User: The target is a TIGR02444 family protein from Paracoccaceae: MNGEDALWAAITAAYARPGIAPLCLRLQDQGGIDVMVLLGLCYAARELGAPLSPAEVQALRSRSEPWRAAAVRPARALRIALRAPVAGVGDDQREGFRDRLKAVELAAERVQAGIIAEWLAARGAGAADPLPGLRSFLGGTPVTEGEIGQLLDAFGPDQGASR

The starting design is a 76-residue minibinder: NQAAREMLKGFKEALEELKDDPKGRAEVEKYIELLEAMGVTDDESVENNLEGVDMDELRALIYKAAEQVWLYARNA

Folding the sequences together gives this model.
């Protein structure tokens, strides 16, 4: 399994574990947190054994943000806007279009996953402690130490030698 | 095995997030049924019965289900 596929599988599996999606959605709503990057940081710490420092978090954000701004956010915004009825357009037509937008958004997120995976593969030695980078990324967003631990625990330890 | 049980719990939790999305619910329910047919259970009083199960097939099914949850339950 290549690095993009491994990261994608780990992030989607972690997201589907009990309690993780609601936590991620709250962080997104309260702090504008990029959930793909957040879970990518946890993946690097737990699966790759190489947490990101605050400086590396800033670098990854800078690498990922142009694509997120160009494709991920606009697709999501349009999908959300079309929850509301549009005069002259039937609900079935609108919902059918929204279904196609979900697929477009997913494809854009898959590209973002590739960007993150490529950056992780090209980086130097990682940090020893995941918490400084995670706290830096989360900024002033209300989050407990227990919740940060919950996110990290959603990822299994990478055995390293077997990958 | 415990990982598979945990994922099944998560997929069932996601159905509540999808209560207003019948298409998304149906897709996730399909994978829940397949996992249960393979012997995975979220009932803590019952052990998973994975005798004879192809573990690569089980893992692939779990990943496909997780992708469906991401597709349908993200920022609903």
């Amino acid at each position: 399994m290549n690095g993009e596929d491994a990261l994608w599988a780990a992030i989607t599996a972690a997201y589907a574990r009990p309690g993780i999606a609601p936590l991620c959605l709250r962080l997104q709503d309260q702090g504008g947190i990029d959930v793909m990057v957040l879970l990518g940081l946890c993946y690097a710490a737990r699966e790759l054994g190489a947490p990101l420092s605050p400086a590396e978090v800033q670098a990854l954000r800078s690498r990922s943000e142009p694509w997120r701004a160009a494709a991920v956010r606009p697709a999501r915004a349009l999908r959300i806007a079309l929850r509301a009825p549009v005069a002259g357009v039937g609900d079935d037509q609108r919902e059918g279009f929204r279904d196609r937008l979900k697929a477009v958004e997913l494809a854009a997120e898959r590209v973002q996953a590739g960007i993150i995976a490529e950056w992780l593969a090209a980086r130097g030695a990682g940090a020893a402690d995941p918490l400084p980078g995670l706290r830096s990324f989360l900024g002033g967003t209300p989050v407990t130490e227990g919740e940060i631990g919950q996110l990290l625990d959603a990822f299994g330890p990478d055995q390293g030698a077997s990958r | 095995n415990q990982a598979a049980r945990e994922m099944l719990k998560g997929f069932k939790e996601a159905l509540e997030e999808l209560k207003d999305d019948p298409k998304g619910r149906a897709e996730v329910e399909k994978y829940i049924e397949l996992l249960e047919a393979m012997g995975v259970t979220d009932d803590e009083s019952v052990e998973n019965n994975l005798e004879g199960v192809d573990m690569d097939e089980l893992r692939a099914l779990i990943y496909k289900a997780a992708e469906q949850v991401w597709l349908y339950a993200r920022n609903a």

Where do they meet?

Advisor: The binder's third helix forms most of the interface, setting its Trp70 among target Trp8, Ile11, Thr12, Tyr15, Met36 and Glu109. Its first helix lies against target Ala13, Ala16 and Pro18, while binder Asp21 and Lys23 form salt bridges with target Lys102 and Asp99, respectively. Every structure and effect on binding described here comes from computation, not experiment.

User: Would M7K help or hurt the interaction with the target?

Advisor: It is predicted to hurt badly. Binder Met7, in the first helix, rests on target Ala13. Lysine gives up that contact and puts a positive charge near target Arg17, so lost packing and repulsion probably both contribute. The starting design remains the incumbent, the best so far, on which each trial builds.

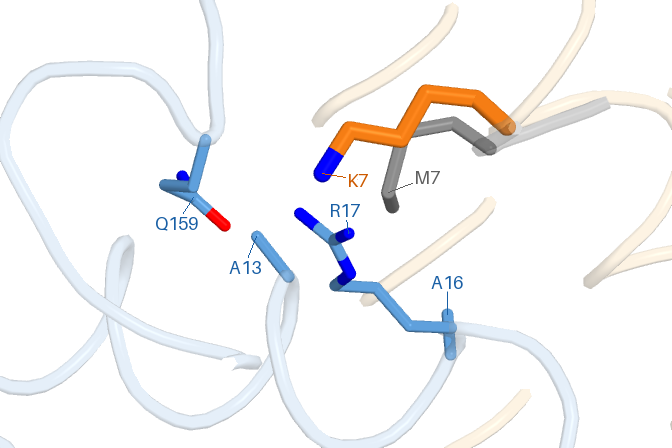
M7K beside target Ala13, Ala16 and Arg17, with the old side chain gray, the new one orange and target residues blue. The close-ups each come from a single predicted structure, whose polar contacts are dashed; the text follows the consensus of the predictions, so the two can differ.

User: Characterise the effect of E67K/R74I on binding.

Advisor: Very unfavourable: predicted binding suffers greatly. In the third helix, binder Glu67 hydrogen-bonds to target Trp8, which lysine only grazes. Binder Arg74 forms salt bridges with target Glu105 and Glu109, whereas isoleucine lies against target Tyr15 and Val35. Either loss of polar contacts could matter, and neither substitution is kept.

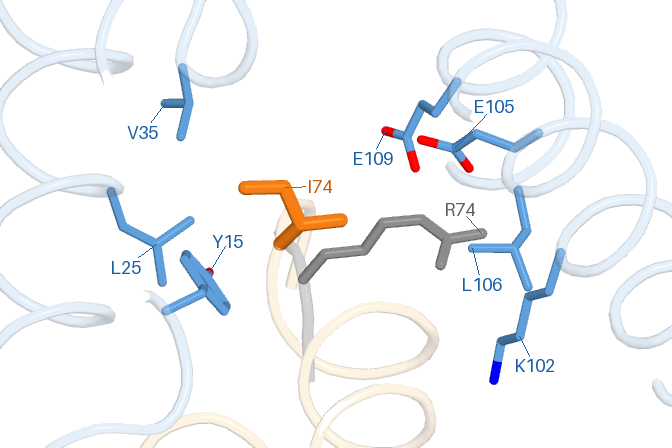
R74I among target Tyr15, Val35, Glu105 and Glu109.

User: What's the binding verdict on K23R?

Advisor: Indifferent: no real change is predicted. Binder Lys23, in the second helix, pairs with target Asp99. Arginine preserves that salt bridge and adds some packing, so either positive side chain seems to serve. The incumbent keeps lysine.

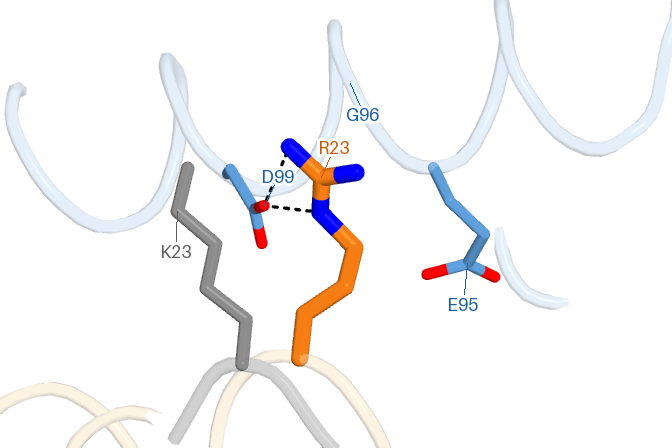
K23R near target Glu95, Gly96 and Asp99.

User: If K23L/E67M goes in, what happens to binding?

Advisor: Predicted binding decreases sharply, so the incumbent stands. Leucine at binder position 23 cannot form the salt bridge with target Asp99. Methionine at 67 trades the hydrogen bond to target Trp8 for packing against target Trp8 and Thr12. Nonpolar contact apparently fails to repay the polar losses, though the two substitutions' shares are unknown.

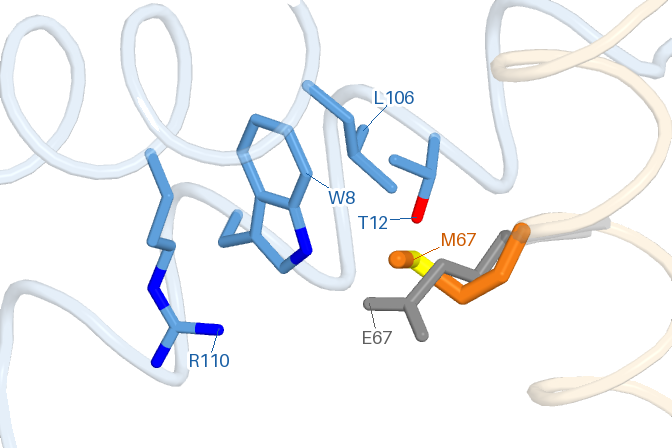
E67M beside target Trp8, Thr12 and Leu106.

User: Assume V69E/L71G is introduced. Is binding predicted to drop?

Advisor: Yes, it is predicted to drop steeply, and the pair is set aside. In the third helix, binder Val69 covers target Ala16, and binder Leu71 leans on target Lys102 and Leu106. The variant cannot be placed reliably, so its contacts are unknown. Plausibly, glutamate brings charge to a nonpolar spot, while glycine removes packing and loosens the helix.

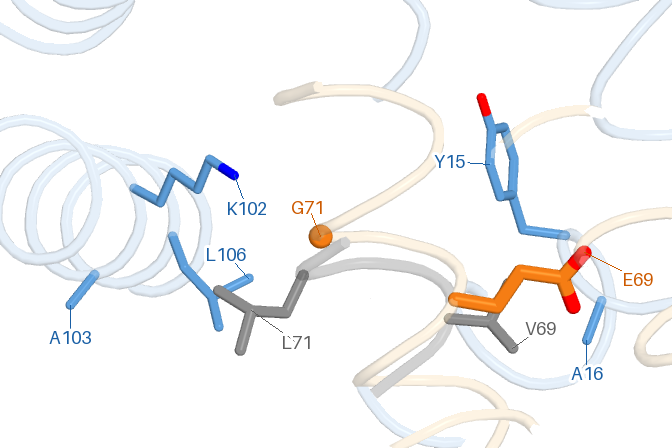
V69E/L71G with target Tyr15, Ala16, Lys102 and Leu106.

User: What does R74H do to the strength of the complex?

Advisor: It strengthens the modelled complex. Binder Arg74 has salt bridges to target Glu105 and Glu109, but also sits near the positive target Arg79. Histidine instead hydrogen-bonds to target Tyr15 and nestles against that ring and target Val35. Nearby, binder Asn75 gains a hydrogen bond to target Glu109 and binder Glu67 meets target Leu106, although binder Trp70 loses its packing with target Trp8.

A compact, largely neutral ring may fit this patch while avoiding repulsion. Isoleucine reaches the same patch, but its pairing with E67K obscures its own effect. The R74H variant becomes the incumbent.

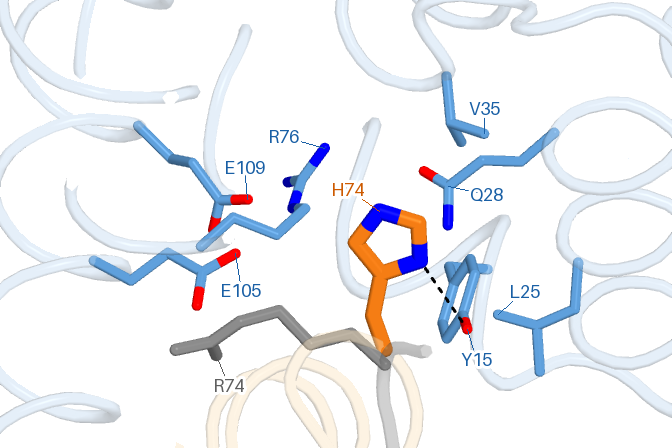
R74H among target Tyr15, Val35, Glu105 and Glu109.

User: Would L61V help or hurt?

Advisor: Neither, really, according to the prediction. Binder position 61 is in the third helix, but neither leucine nor valine there keeps any consistent contact with the target, which fits the result. Leucine stays.

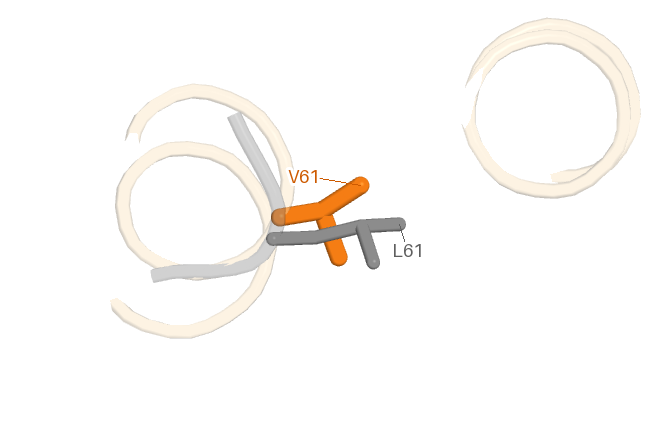
L61V, with no target residue close enough to be drawn.

User: How would you characterise the effect of A66W/A76E?

Advisor: Strongly unfavourable for predicted binding, so neither is carried forward. Binder Ala66, in the third helix, sits against target Thr12, and the binder's terminal Ala76 makes backbone hydrogen bonds with target Arg79, Arg83 and Arg98. No trustworthy arrangement emerges for the variant. Tryptophan may be too bulky for its slot, but this trial cannot separate that from the glutamate's effect.

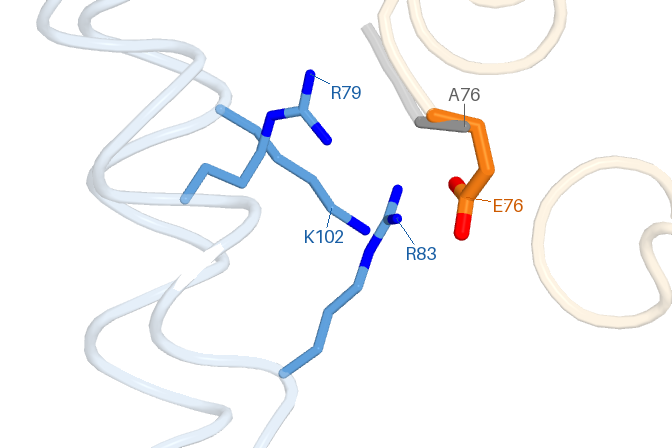
A76E near target Arg79, Arg83 and Lys102.

User: What's the verdict on F11N?

Advisor: Unfavourable: much weaker predicted binding. Binder Phe11, in the first helix, presses on target Ala16, which asparagine scarcely reaches. Binder Met7 and Glu67 also lose packing, and gains elsewhere, including a salt bridge from binder Glu6 to target Arg17, do not compensate. The large nonpolar ring may help seat both helices, and it stays.

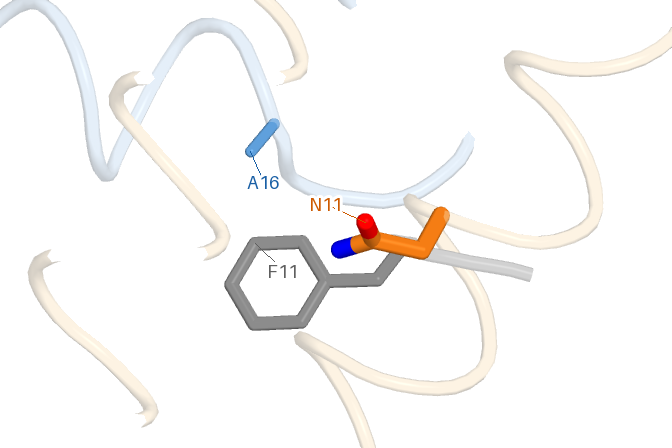
F11N beside target Ala16.

User: What happens to binding with W70H?

Advisor: It is predicted to decrease greatly. Binder Trp70 contacts target Ile11, Thr12, Tyr15, Val35 and Met36, and hydrogen-bonds to target Glu109. The histidine variant's placement is too uncertain to read contacts from, but a smaller, more polar ring probably cannot fill this largely nonpolar pocket. The incumbent keeps tryptophan.

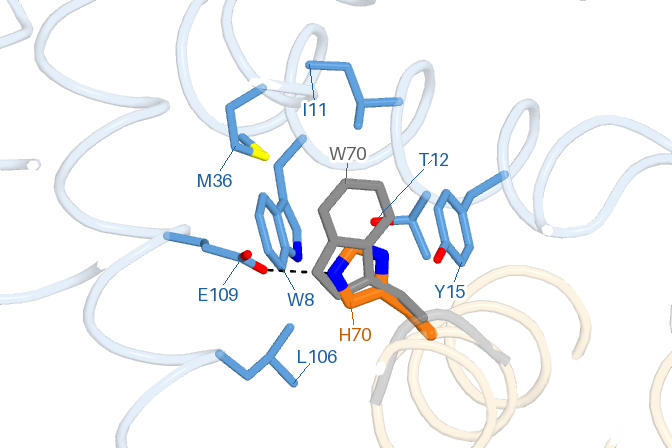
W70H among target Ile11, Thr12, Tyr15, Met36 and Glu109.

User: Assume A73E is introduced. Does predicted binding drop?

Advisor: No, it is predicted to stay level. Binder Ala73, in the third helix, only brushes target Tyr15 and Leu25. Glutamate also skims target Ala21 and Pro22 but finds no firm partner, which may be why its length and charge count for little. It is not adopted.

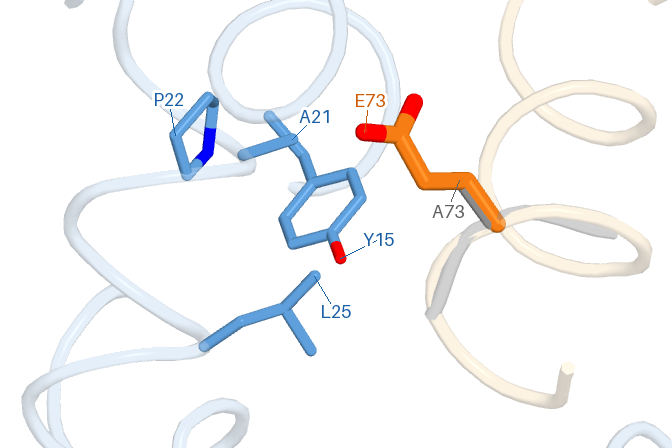
A73E near target Tyr15, Ala21, Pro22 and Leu25.

User: What does A3Q do to the strength of the complex?

Advisor: Nothing notable is predicted. Binder Ala3, early in the first helix, has no stable contact with the target, and glutamine makes only a glancing one with target Arg17, apparently too little to matter. The incumbent is unchanged.

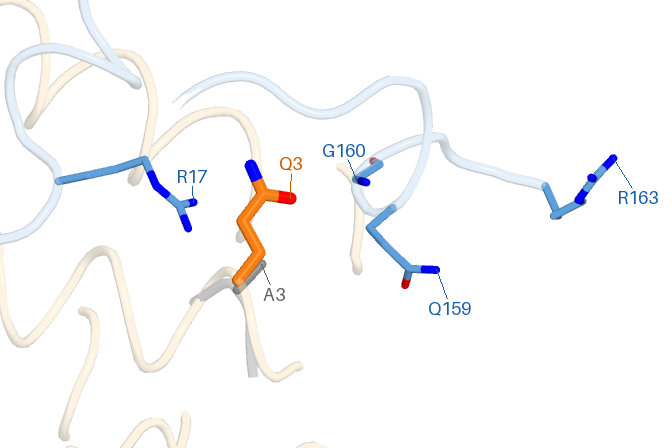
A3Q near target Arg17, Gln159 and Gly160.

User: Would A3F help or hurt the interaction?

Advisor: It is predicted to help. Where alanine holds nothing, binder Phe3 lies against Gln159 and Gly160 in the target's C-terminal tail, and binder Tyr63 gains contact with target Ala161. The broad ring seems to offer the tail a surface to rest on. A3F joins R74H in the incumbent.

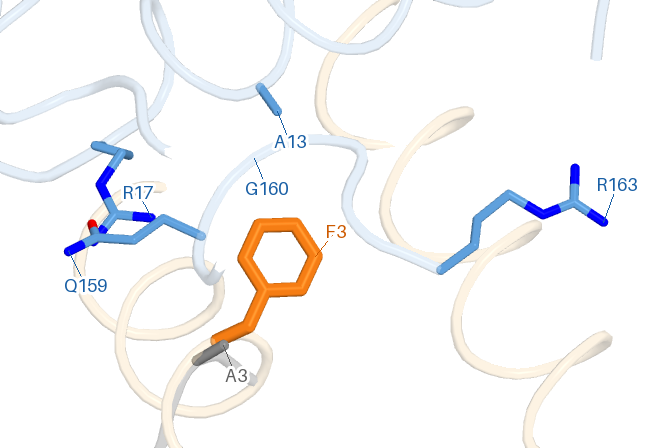
A3F beside target Arg17, Gln159 and Gly160.

User: Characterise the effect of F3L.

Advisor: Unfavourable: computed binding suffers. Leucine gives up the ring's packing with target Gln159 and Gly160 and merely grazes target Arg17 and Asp158. Binder Tyr63 also loses target Ala161. Being nonpolar appears insufficient here, so phenylalanine stays.

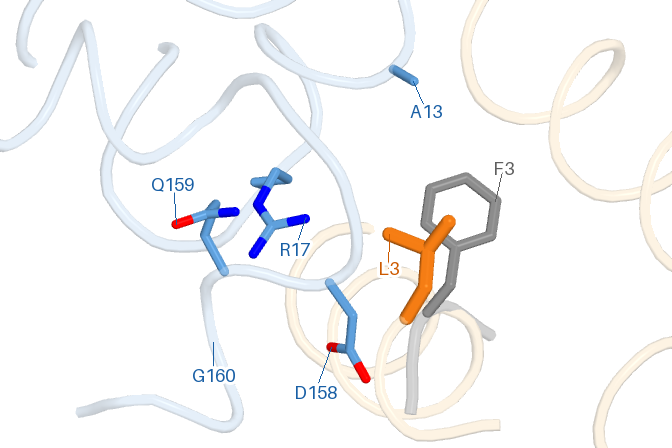
F3L near target Arg17, Asp158, Gln159 and Gly160.

User: What's the binding verdict on F3I?

Advisor: Unfavourable: weaker binding is expected, and the incumbent holds. Isoleucine exchanges the packing against the tail for a faint touch on target Arg17, while binder Tyr63 parts from target Ala13 and Ala161. Taken with alanine, glutamine and leucine, this suggests that position 3 benefits from an aromatic ring's size or flat face.

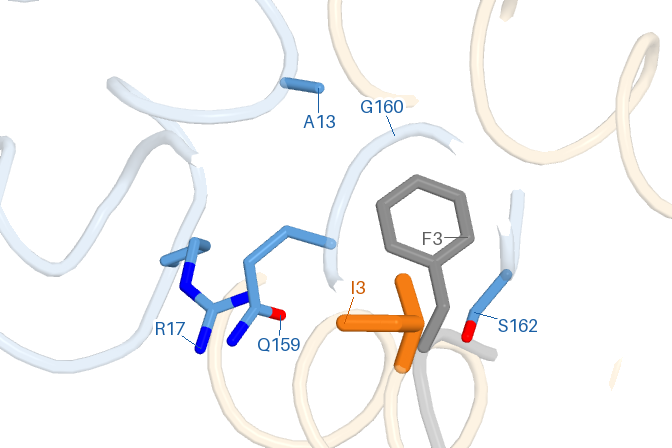
F3I near target Ala13, Arg17, Gln159 and Gly160.

User: If F11V goes in, what happens to binding?

Advisor: Predicted binding decreases. Valine hardly reaches target Ala16, which binder Phe11 covers, and binder Tyr63 loses target Ala161. The penalty is milder than asparagine's, though against a different incumbent, hinting that both bulk and nonpolar character count. Phenylalanine is retained.

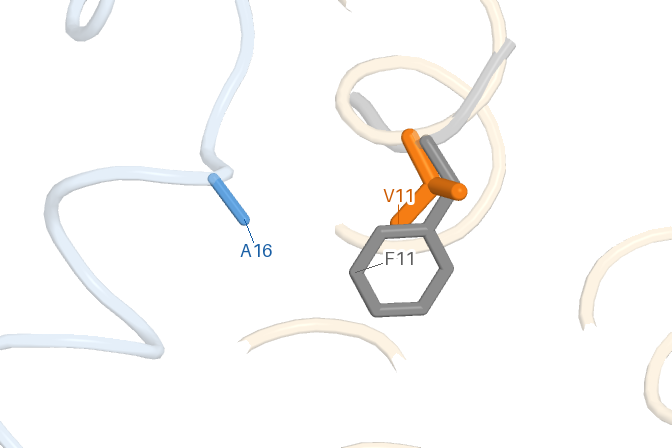
F11V beside target Ala16.

User: Assume R59T/Y63V is introduced. Is binding expected to drop?

Advisor: Yes, it is predicted to drop. In the third helix, binder Arg59 has a marginal contact with target Ser162 that threonine lacks. Binder Tyr63 spans target Ala9, Ala13 and Ala161, whereas valine reaches only the first, and binder Glu67 loses target Leu106. Reduced cover of the alanines is a likely cause, though the trial does not isolate it. Neither substitution is kept.

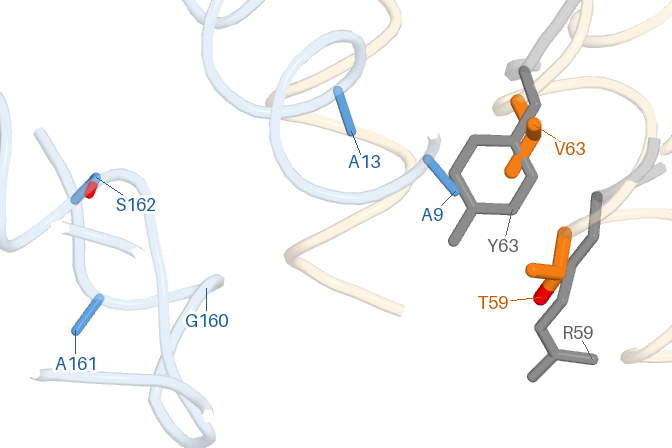
R59T/Y63V with target Ala9, Ala13, Ala161 and Ser162.

User: What does Q2S/A73V do to the strength of the complex?

Advisor: It is predicted to strengthen it. Binder Val73 settles against target Tyr15, which alanine only brushes. In the first helix, binder Ser2 lightly touches target Asp158, where glutamine has no lasting contact, while binder Tyr63 loses target Ala161. Valine's packing, which glutamate at 73 does not achieve, may explain the gain, but serine could contribute. Both enter the incumbent.

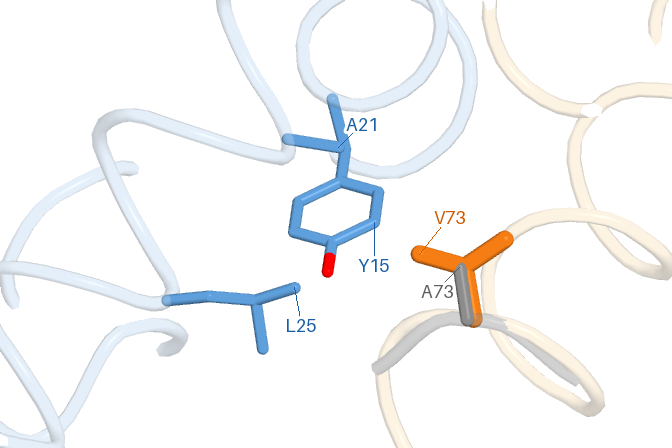
A73V beside target Tyr15, Ala21 and Leu25.

User: Which design is best overall?

Advisor: The one carrying Q2S/A3F/A73V/R74H. Its predicted binding is far better than the starting design's, and its interface is modelled with confidence.

Its sequence is: NSFAREMLKGFKEALEELKDDPKGRAEVEKYIELLEAMGVTDDESVENNLEGVDMDELRALIYKAAEQVWLYVHNA

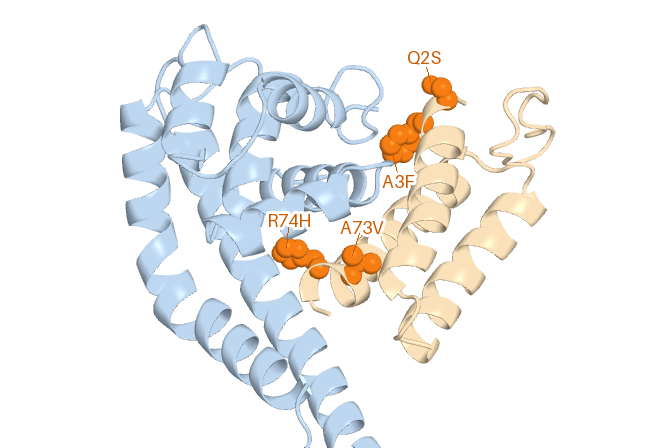
The whole final complex, with the target pale blue, the binder pale orange and the side chains that differ from the start as orange spheres.

User: What does this target want from a binder?

Advisor: The predictions favour a third helix fitted closely around target Tyr15. That means tryptophan at binder position 70 to fill the pocket and hydrogen-bond to target Glu109, and histidine rather than arginine at 74. Paired substitutions give more tentative support to valine at 73, nonpolar side chains at 69 and 71, a small one at 66, tyrosine at 63 and a hydrogen-bonding glutamate at 67.

On the binder's first helix, they favour methionine at 7 and phenylalanine at 11, over target Ala13 and Ala16, plus phenylalanine at 3. That last ring's partner is less certain, since in the final complex it rests on target Arg17 rather than the tail. At binder position 23, either lysine or arginine can pair with target Asp99.

The predictions argue against a positive charge at binder position 7, near target Arg17, and against shrinking the aromatic side chains at 3, 11 and 70.